The binder covers a patch on a Rieske 2Fe-2S domain-containing protein from Actinomycetota. On one side of this patch, strands and a connecting loop are rich in aspartate and glutamate. On the other, a loop presents an arginine followed by isoleucine, leucine and proline.

Target sequence: MVDFEAVGRLEEIPDGGMKQVIAHGEPIGLYRVGDDVYAVHDYCTHEQTELTEGEFDPDDCEVECPLHGSRFNVVTGEVRILPATKPVATYEVKIEDGMVQVGPQRVRSGSRRD

The starting design is a 67-residue minibinder that meets the target with two helices: SEAEALAAEKAEIDRLYEELNPLFRRVLALGEDSPEGRRLKAEFYRRMAVLVPRRRALMRRMAAYRQ

Structure prediction before any mutation:
Amino acid sequence: MVDFEAVGRLEEIPDGGMKQVIAHGEPIGLYRVGDDVYAVHDYCTHEQTELTEGEFDPDDCEVECPLHGSRFNVVTGEVRILPATKPVATYEVKIEDGMVQVGPQRVRSGSRRD
Amino acid sequence: SEAEALAAEKAEIDRLYEELNPLFRRVLALGEDSPEGRRLKAEFYRRMAVLVPRRRALMRRMAAYRQ
């Protein structure tokens, strides 16, 4: 069982912005939209480039890999724009008293559906 | 209005990006290292090279408008 790990305060992430943290020994990107934070593994599944070095669109909740332009939805981990073909891992997040905590990797509900 | 112009440009850029997904799916179907796959992959990246900076410029315009 993977516990929630405190990774920083909410105000350390600009609204509409992103920040790399280390949680559970992994590089994880945090993406802030208002009072919500999403956590996604920071490596693009195409070429393992750090997604937090790219561009984040907070309106569509999409991060763009800086190397080849793959885009991922940070809420679901799903690929929106190729060449990446595999989703990125997403993680549970909770925020208590302004402290952002990253929990276990989410189980993908559709991992066996197709 | 400026908001409508920005939204229209975003919609056009997003549409052009989504035309690229079928192109890359063909690359995958043919094999990325096949002769035709390599040709289509090069075309995909040529189009991406135009769209990426165009989208980034739009994102800067949108950020400035929200200021």

All structures and outcomes here come from computation, and none is an experimental measurement. Each variant is made from, and compared with, the best design so far, called the current lead. Substitutions are always in the binder.

## Variant 1: M59Y

M59, on helix 2, only grazes target E55 and D57. With M59Y in place, predicted binding falls sharply. The variant has no reliably modelled pose, so its contacts are unknown, but a rigid aromatic ring may be too bulky beside this strand. The starting design remains the lead.

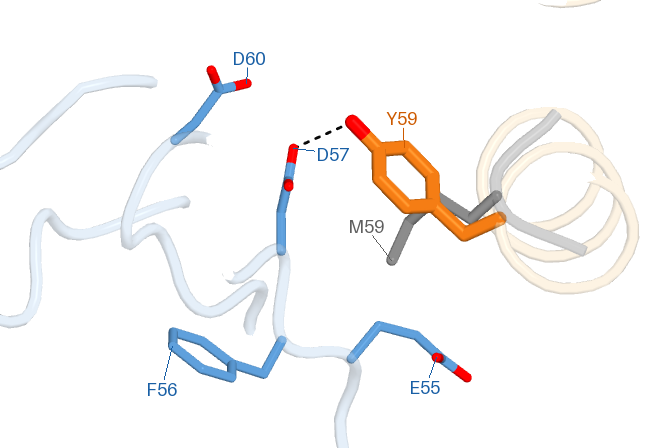
M59Y is shown with the old side chain in gray, the new one in orange, and target E55, F56, D57 and D60 in blue. The close-ups each come from a single predicted structure, whose polar contacts are dashed; some don't hold up in repeat predictions, and the text doesn't count them.

## Variant 2: K10T, Y17E, E18L, L28Y

On helix 1, K10 forms salt bridges with target D57 and D60, while Y17 hydrogen-bonds to target E64 and rests on I81. Binder E18 pairs with target R80, and L28 lightly brushes target L82 and T85. The predicted effect of this set is strongly unfavorable for binding, and it is dropped. No dependable pose emerges. Losing salt bridges while adding a carboxylate near target E64 could explain the result, but no single substitution can be blamed.

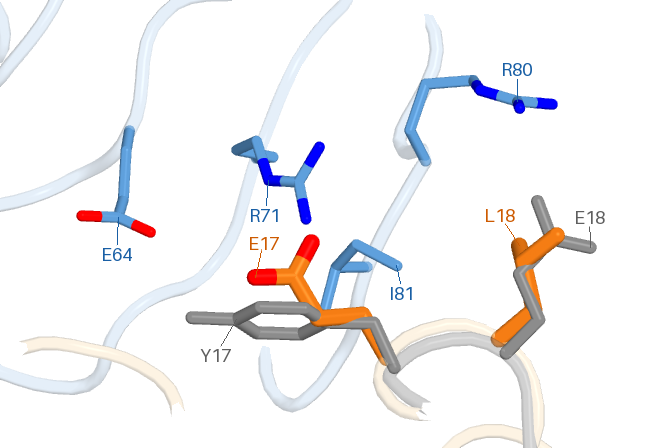
Y17E and E18L are overlaid on the earlier design's pose, with target E64, R71, R80 and I81.

## Variant 3: N21L

N21, on helix 1, hydrogen-bonds to the backbone of target R80 and L82 and also lies against L82. The N21L change is predicted to hurt binding badly and is not kept. The binder can no longer be placed with confidence. Leucine is close to asparagine in size but has no amide, which suggests that the bonds to the target backbone matter.

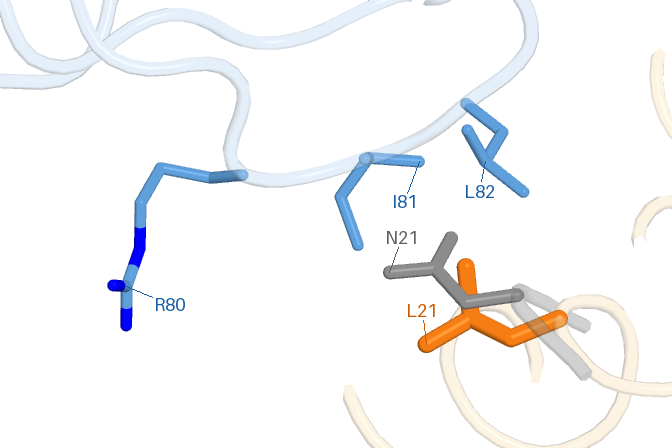
N21L is shown beside target R80, I81 and L82.

## Variant 4: F24V

F24, on helix 1, sits against target L82 and P83. The F24V variant is expected to bind less tightly than the current lead, which stays in place. Its pose is uncertain. Valine may be too short to cover this hydrophobic spot, and its branching also suits a helix less well.

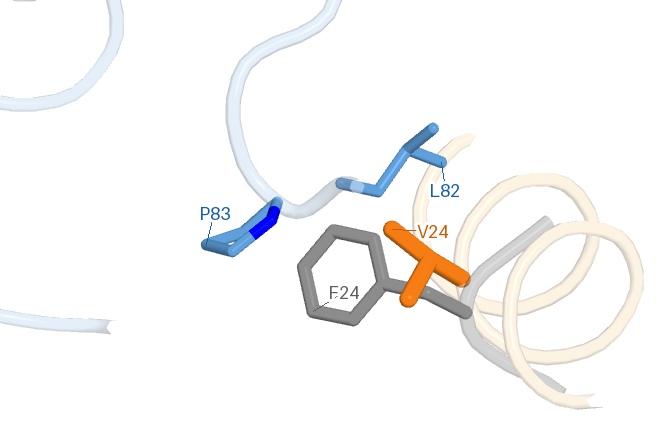
F24V is shown beside target L82 and P83.

## Variant 5: E18M, N21I, L28Y, R55L

E18 pairs with target R80, N21 bonds to the target loop's backbone, and L28 skims target L82 and T85. On helix 2, R55 bridges to target D57 and E64 and lies against target R71 despite their like charges. Relative to the current lead, these substitutions are predicted to be highly detrimental to binding, and none is kept. There is no trustworthy pose. Loss of the N21 amide may be enough to explain this, given N21L, though the lost charge pairs could contribute.

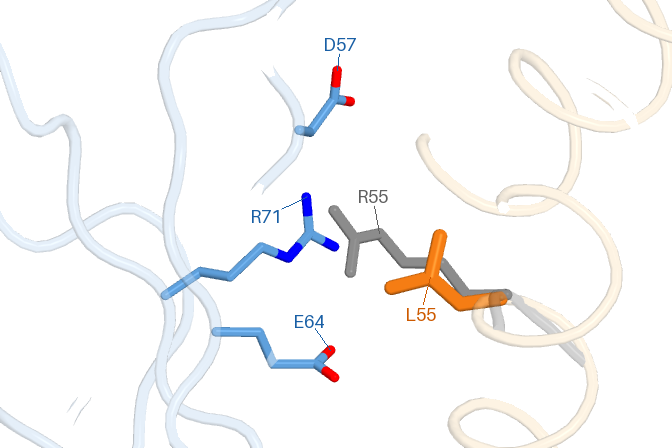
R55L is overlaid on the earlier design's pose, with target D57, E64 and R71.

## Variant 6: R56H

R56, on helix 2, leans on target E55 and forms a salt bridge with E64. Following R56H, the binder is predicted to bind more strongly, and this variant becomes the lead.

H56 fits against both glutamates and hydrogen-bonds to E64. Elsewhere, binder K10 loses its salt bridge to target D57, and binder Y45 loses contact with target P83. A compact ring may settle against these strands better than a long, flexible arginine, even at the cost of a charge pair.

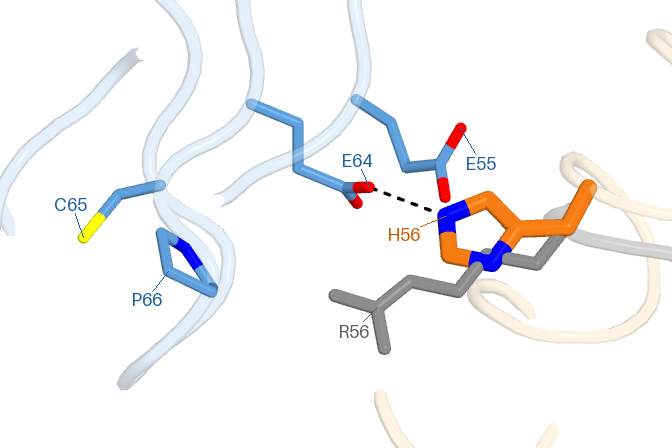
R56H is shown with target E55, E64, C65 and P66.

## Variant 7: N21F

In the lead carrying H56, N21 still touches target L82 and bonds to the backbone of R80 and L82. With N21F in place, computed binding drops steeply, and the lead is unchanged. The model finds no convincing pose. As with leucine, extra hydrophobic surface apparently cannot replace the amide's hydrogen bonds.

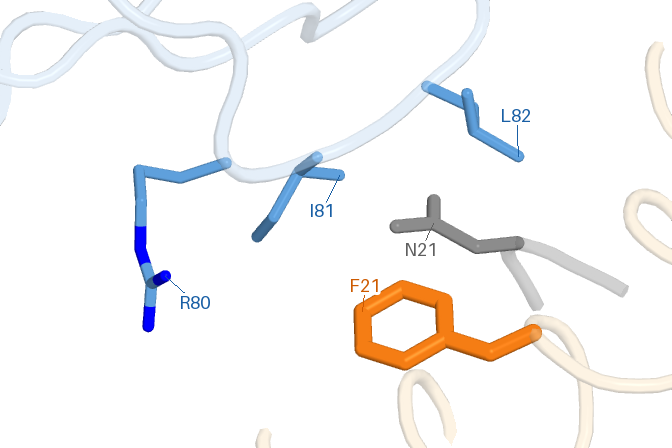
N21F is shown beside target R80, I81 and L82.

## Variant 8: K10N, Y45N, H56E, M62N

K10 pairs with target D60. On helix 2, Y45 rests on target H68, H56 engages target E55 and E64, and M62 lies against target D59. The computed effect on binding is very unfavorable, so the set is discarded. The binder's placement is unresolved. Removing a positive charge and adding a negative one plausibly causes repulsion from this acidic surface, although the individual effects cannot be separated.

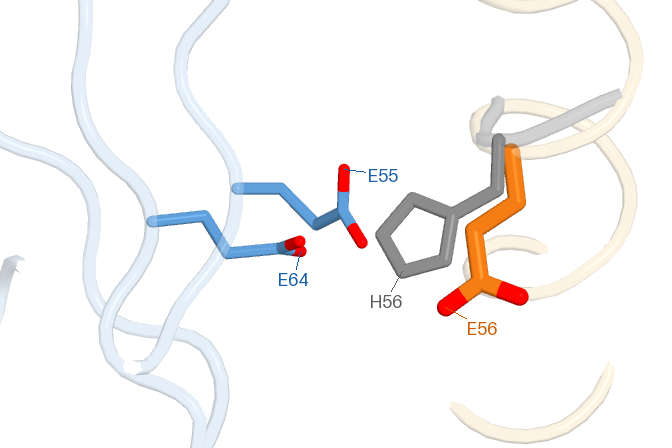
H56E is overlaid on the earlier design's pose, with target E55 and E64.

## Variant 9: Y45A

Y45 contacts target H68 in the current lead. The Y45A change is predicted to be roughly neutral for binding, and the lead keeps its tyrosine. Alanine makes no lasting target contact, and binder D14 no longer sits close to the like charge of target D60. The contact with H68 seems to contribute little, unless reduced repulsion offsets its loss.

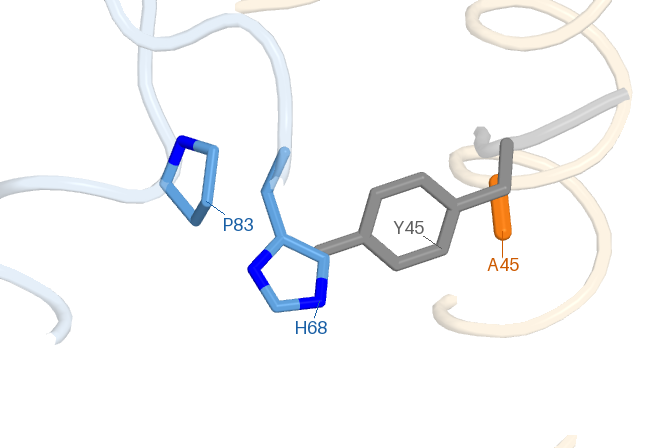
Y45A is shown beside target H68 and P83.

## Variant 10: R66Q

R66, near the end of helix 2, forms a salt bridge with target D59. The modelled complex with the R66Q variant is less tight than with the current lead, so arginine stays. Glutamine finds no stable partner, and binder D14 is again no longer close to target D60. The missing positive charge opposite D59 is the likely cost.

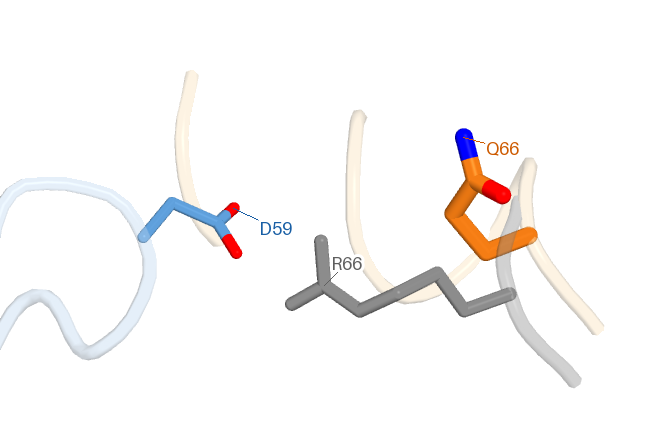
R66Q is shown beside target D59.

## Variant 11: K10I

K10 links helix 1 to target D60 through a salt bridge. Relative to the current lead, K10I is expected to be severely detrimental to binding, and it is not carried forward. No reliable pose is obtained. Isoleucine cannot pair with a carboxylate, so this single substitution suggests that the lysine helps hold the binder against the acidic loop.

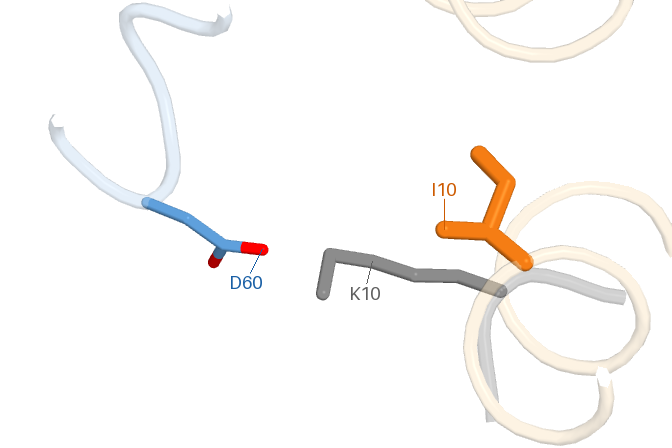
K10I is overlaid on the earlier design's pose, with target D60.

## Variant 12: N21M, L28M, Y45V, R55W

N21 bonds to the target backbone, L28 just reaches target T85, Y45 touches target H68, and R55 sits among target D57, E64 and R71. Following these substitutions, the binder is predicted to bind far more weakly, and the lead stands. The pose is too uncertain to read contacts from. Losing the polar interactions of N21 and R55 is a plausible cause, though neither is isolated here.

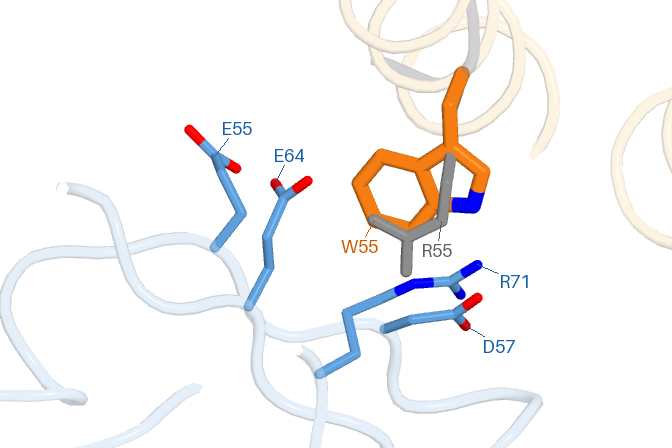
R55W is overlaid on the earlier design's pose, with target E55, D57, E64 and R71.

## Variant 13: M59L

In the current lead, M59 lies against target D57. With M59L in place, predicted binding rises, and L59 joins H56 in the lead. Leucine touches the same aspartate, so the contacts alone do not explain the gain. It favors helices and is less flexible than methionine, and it may fit a space where tyrosine does not.

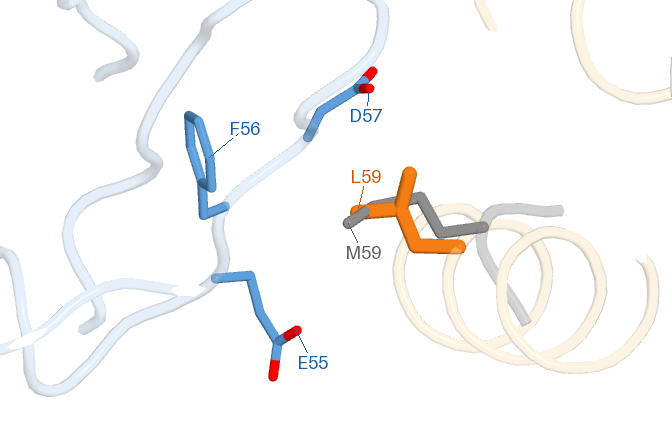
M59L is shown with target E55, F56 and D57.

## Variant 14: E18D, F24M, M62K, R66K

At this stage E18 has no persistent target contact. F24 covers target L82 and P83, M62 only grazes target D59, and R66 pairs with that same aspartate. The predicted effect of the set is favorable for binding, and all four substitutions enter the lead.

D18 forms a salt bridge with target R80, and M24 preserves the packing against L82 and P83. K62 bridges to target D57 and D59, while K66 retains the pairing with D59. Binder R25 also regains contact with target L82. Better charge matching probably helps, but the gain cannot be assigned to any one substitution.

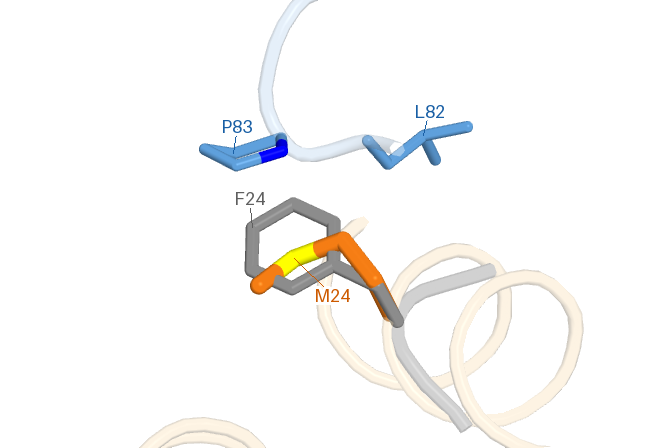
F24M is shown beside target L82 and P83.

## Variant 15: N21V

N21 retains its packing against target L82 and its hydrogen bonds to the backbone of R80 and L82. The N21V change is computed to hurt binding greatly and is left out. Valine still touches L82, but the hydrogen bonds disappear, as does the contact between binder R25 and L82. This supports the inference that packing alone is insufficient at position 21.

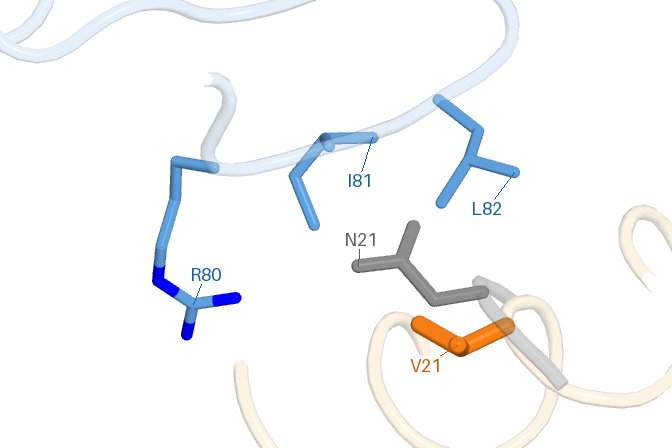
N21V is shown beside target R80, I81 and L82.

## Variant 16: P22A

P22 lies in helix 1 and makes no consistent contact with the target. The P22A variant is predicted to bind about as tightly as the current lead, which keeps proline. Alanine also stays clear of the target, while binder R25 and M48 lose their contacts with target L82 and G69, respectively. Replacing proline often stabilizes a helix, but no benefit shows at this interface.

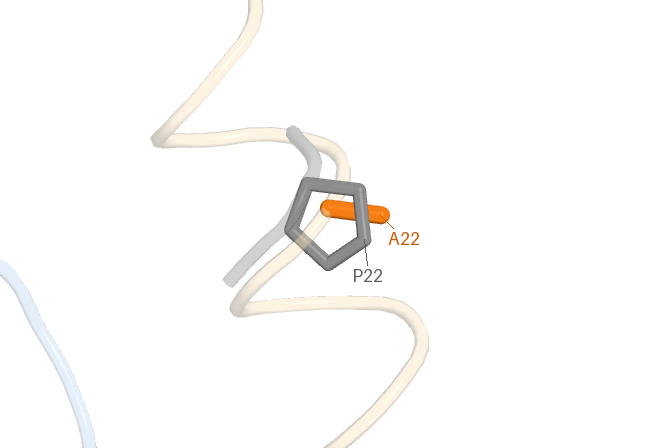
P22A is shown with no target residue near enough to draw.

## Variant 17: R55D

R55 forms salt bridges with target D57 and E64 while lying against the positively charged R71. Relative to the current lead, R55D is predicted to be strongly detrimental to binding, and it is not adopted. Aspartate pairs with target R71, and binder Y17 gains contact with R71 too. However, the original salt bridges are gone, and D55 sits near the like charge of target E64. Matching the surrounding acids appears to matter more than matching the arginine.

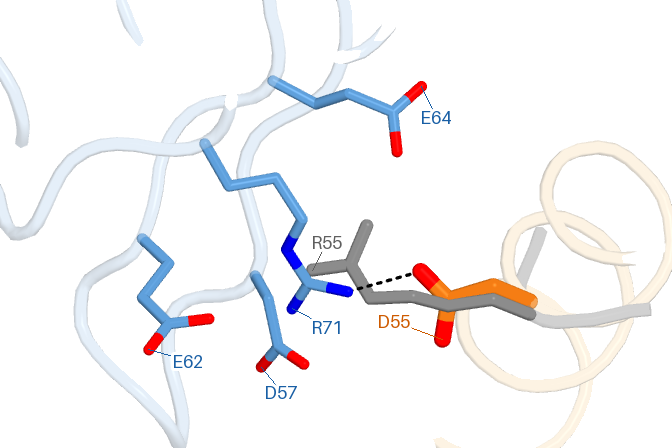
R55D is shown with target D57, E62, E64 and R71.

## The final design

The best design overall is variant 14, which carries E18D, F24M, R56H, M59L, M62K and R66K relative to the start. Its predicted binding is far better than that of the starting design, and its interface is modelled with confidence.

Final sequence: SEAEALAAEKAEIDRLYDELNPLMRRVLALGEDSPEGRRLKAEFYRRMAVLVPRRHALLRRKAAYKQ

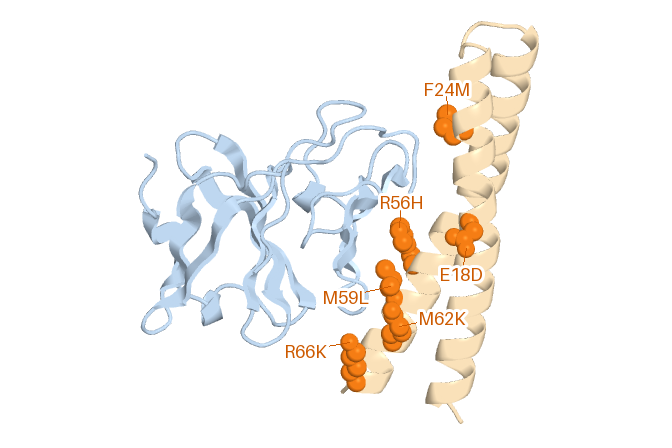
The whole final complex is shown with the target in pale blue, the binder in pale orange, and side chains that differ from the start as orange spheres.

## What this target wants from a binder

At the target loop from R80 to P83, the predictions favor backbone hydrogen bonding surrounded by hydrophobic packing. Binder N21 supplies the hydrogen bonds, and every variant with a hydrophobic replacement there fares far worse. Position 24 suits a nonpolar side chain with some reach, such as phenylalanine or methionine, rather than valine. Binder Y17, R25 and F44 add packing and D18 pairs with target R80, though none of these is tested alone.

Across the acidic side, the predictions favor positive residues: binder K10 opposite target D60, R55 opposite D57 and E64, and lysine or arginine at 66 opposite D59. Binder K62 fits this pattern, although it arrives with other substitutions. Charge is not needed everywhere, since histidine is preferred to arginine at 56, and leucine is the best residue tried at 59. Positions 22 and 45 each accept alanine with little predicted change.

The predictions argue most strongly against removing the N21 amide, making position 10 hydrophobic, reversing the charge at 55, or putting a bulky tyrosine at 59.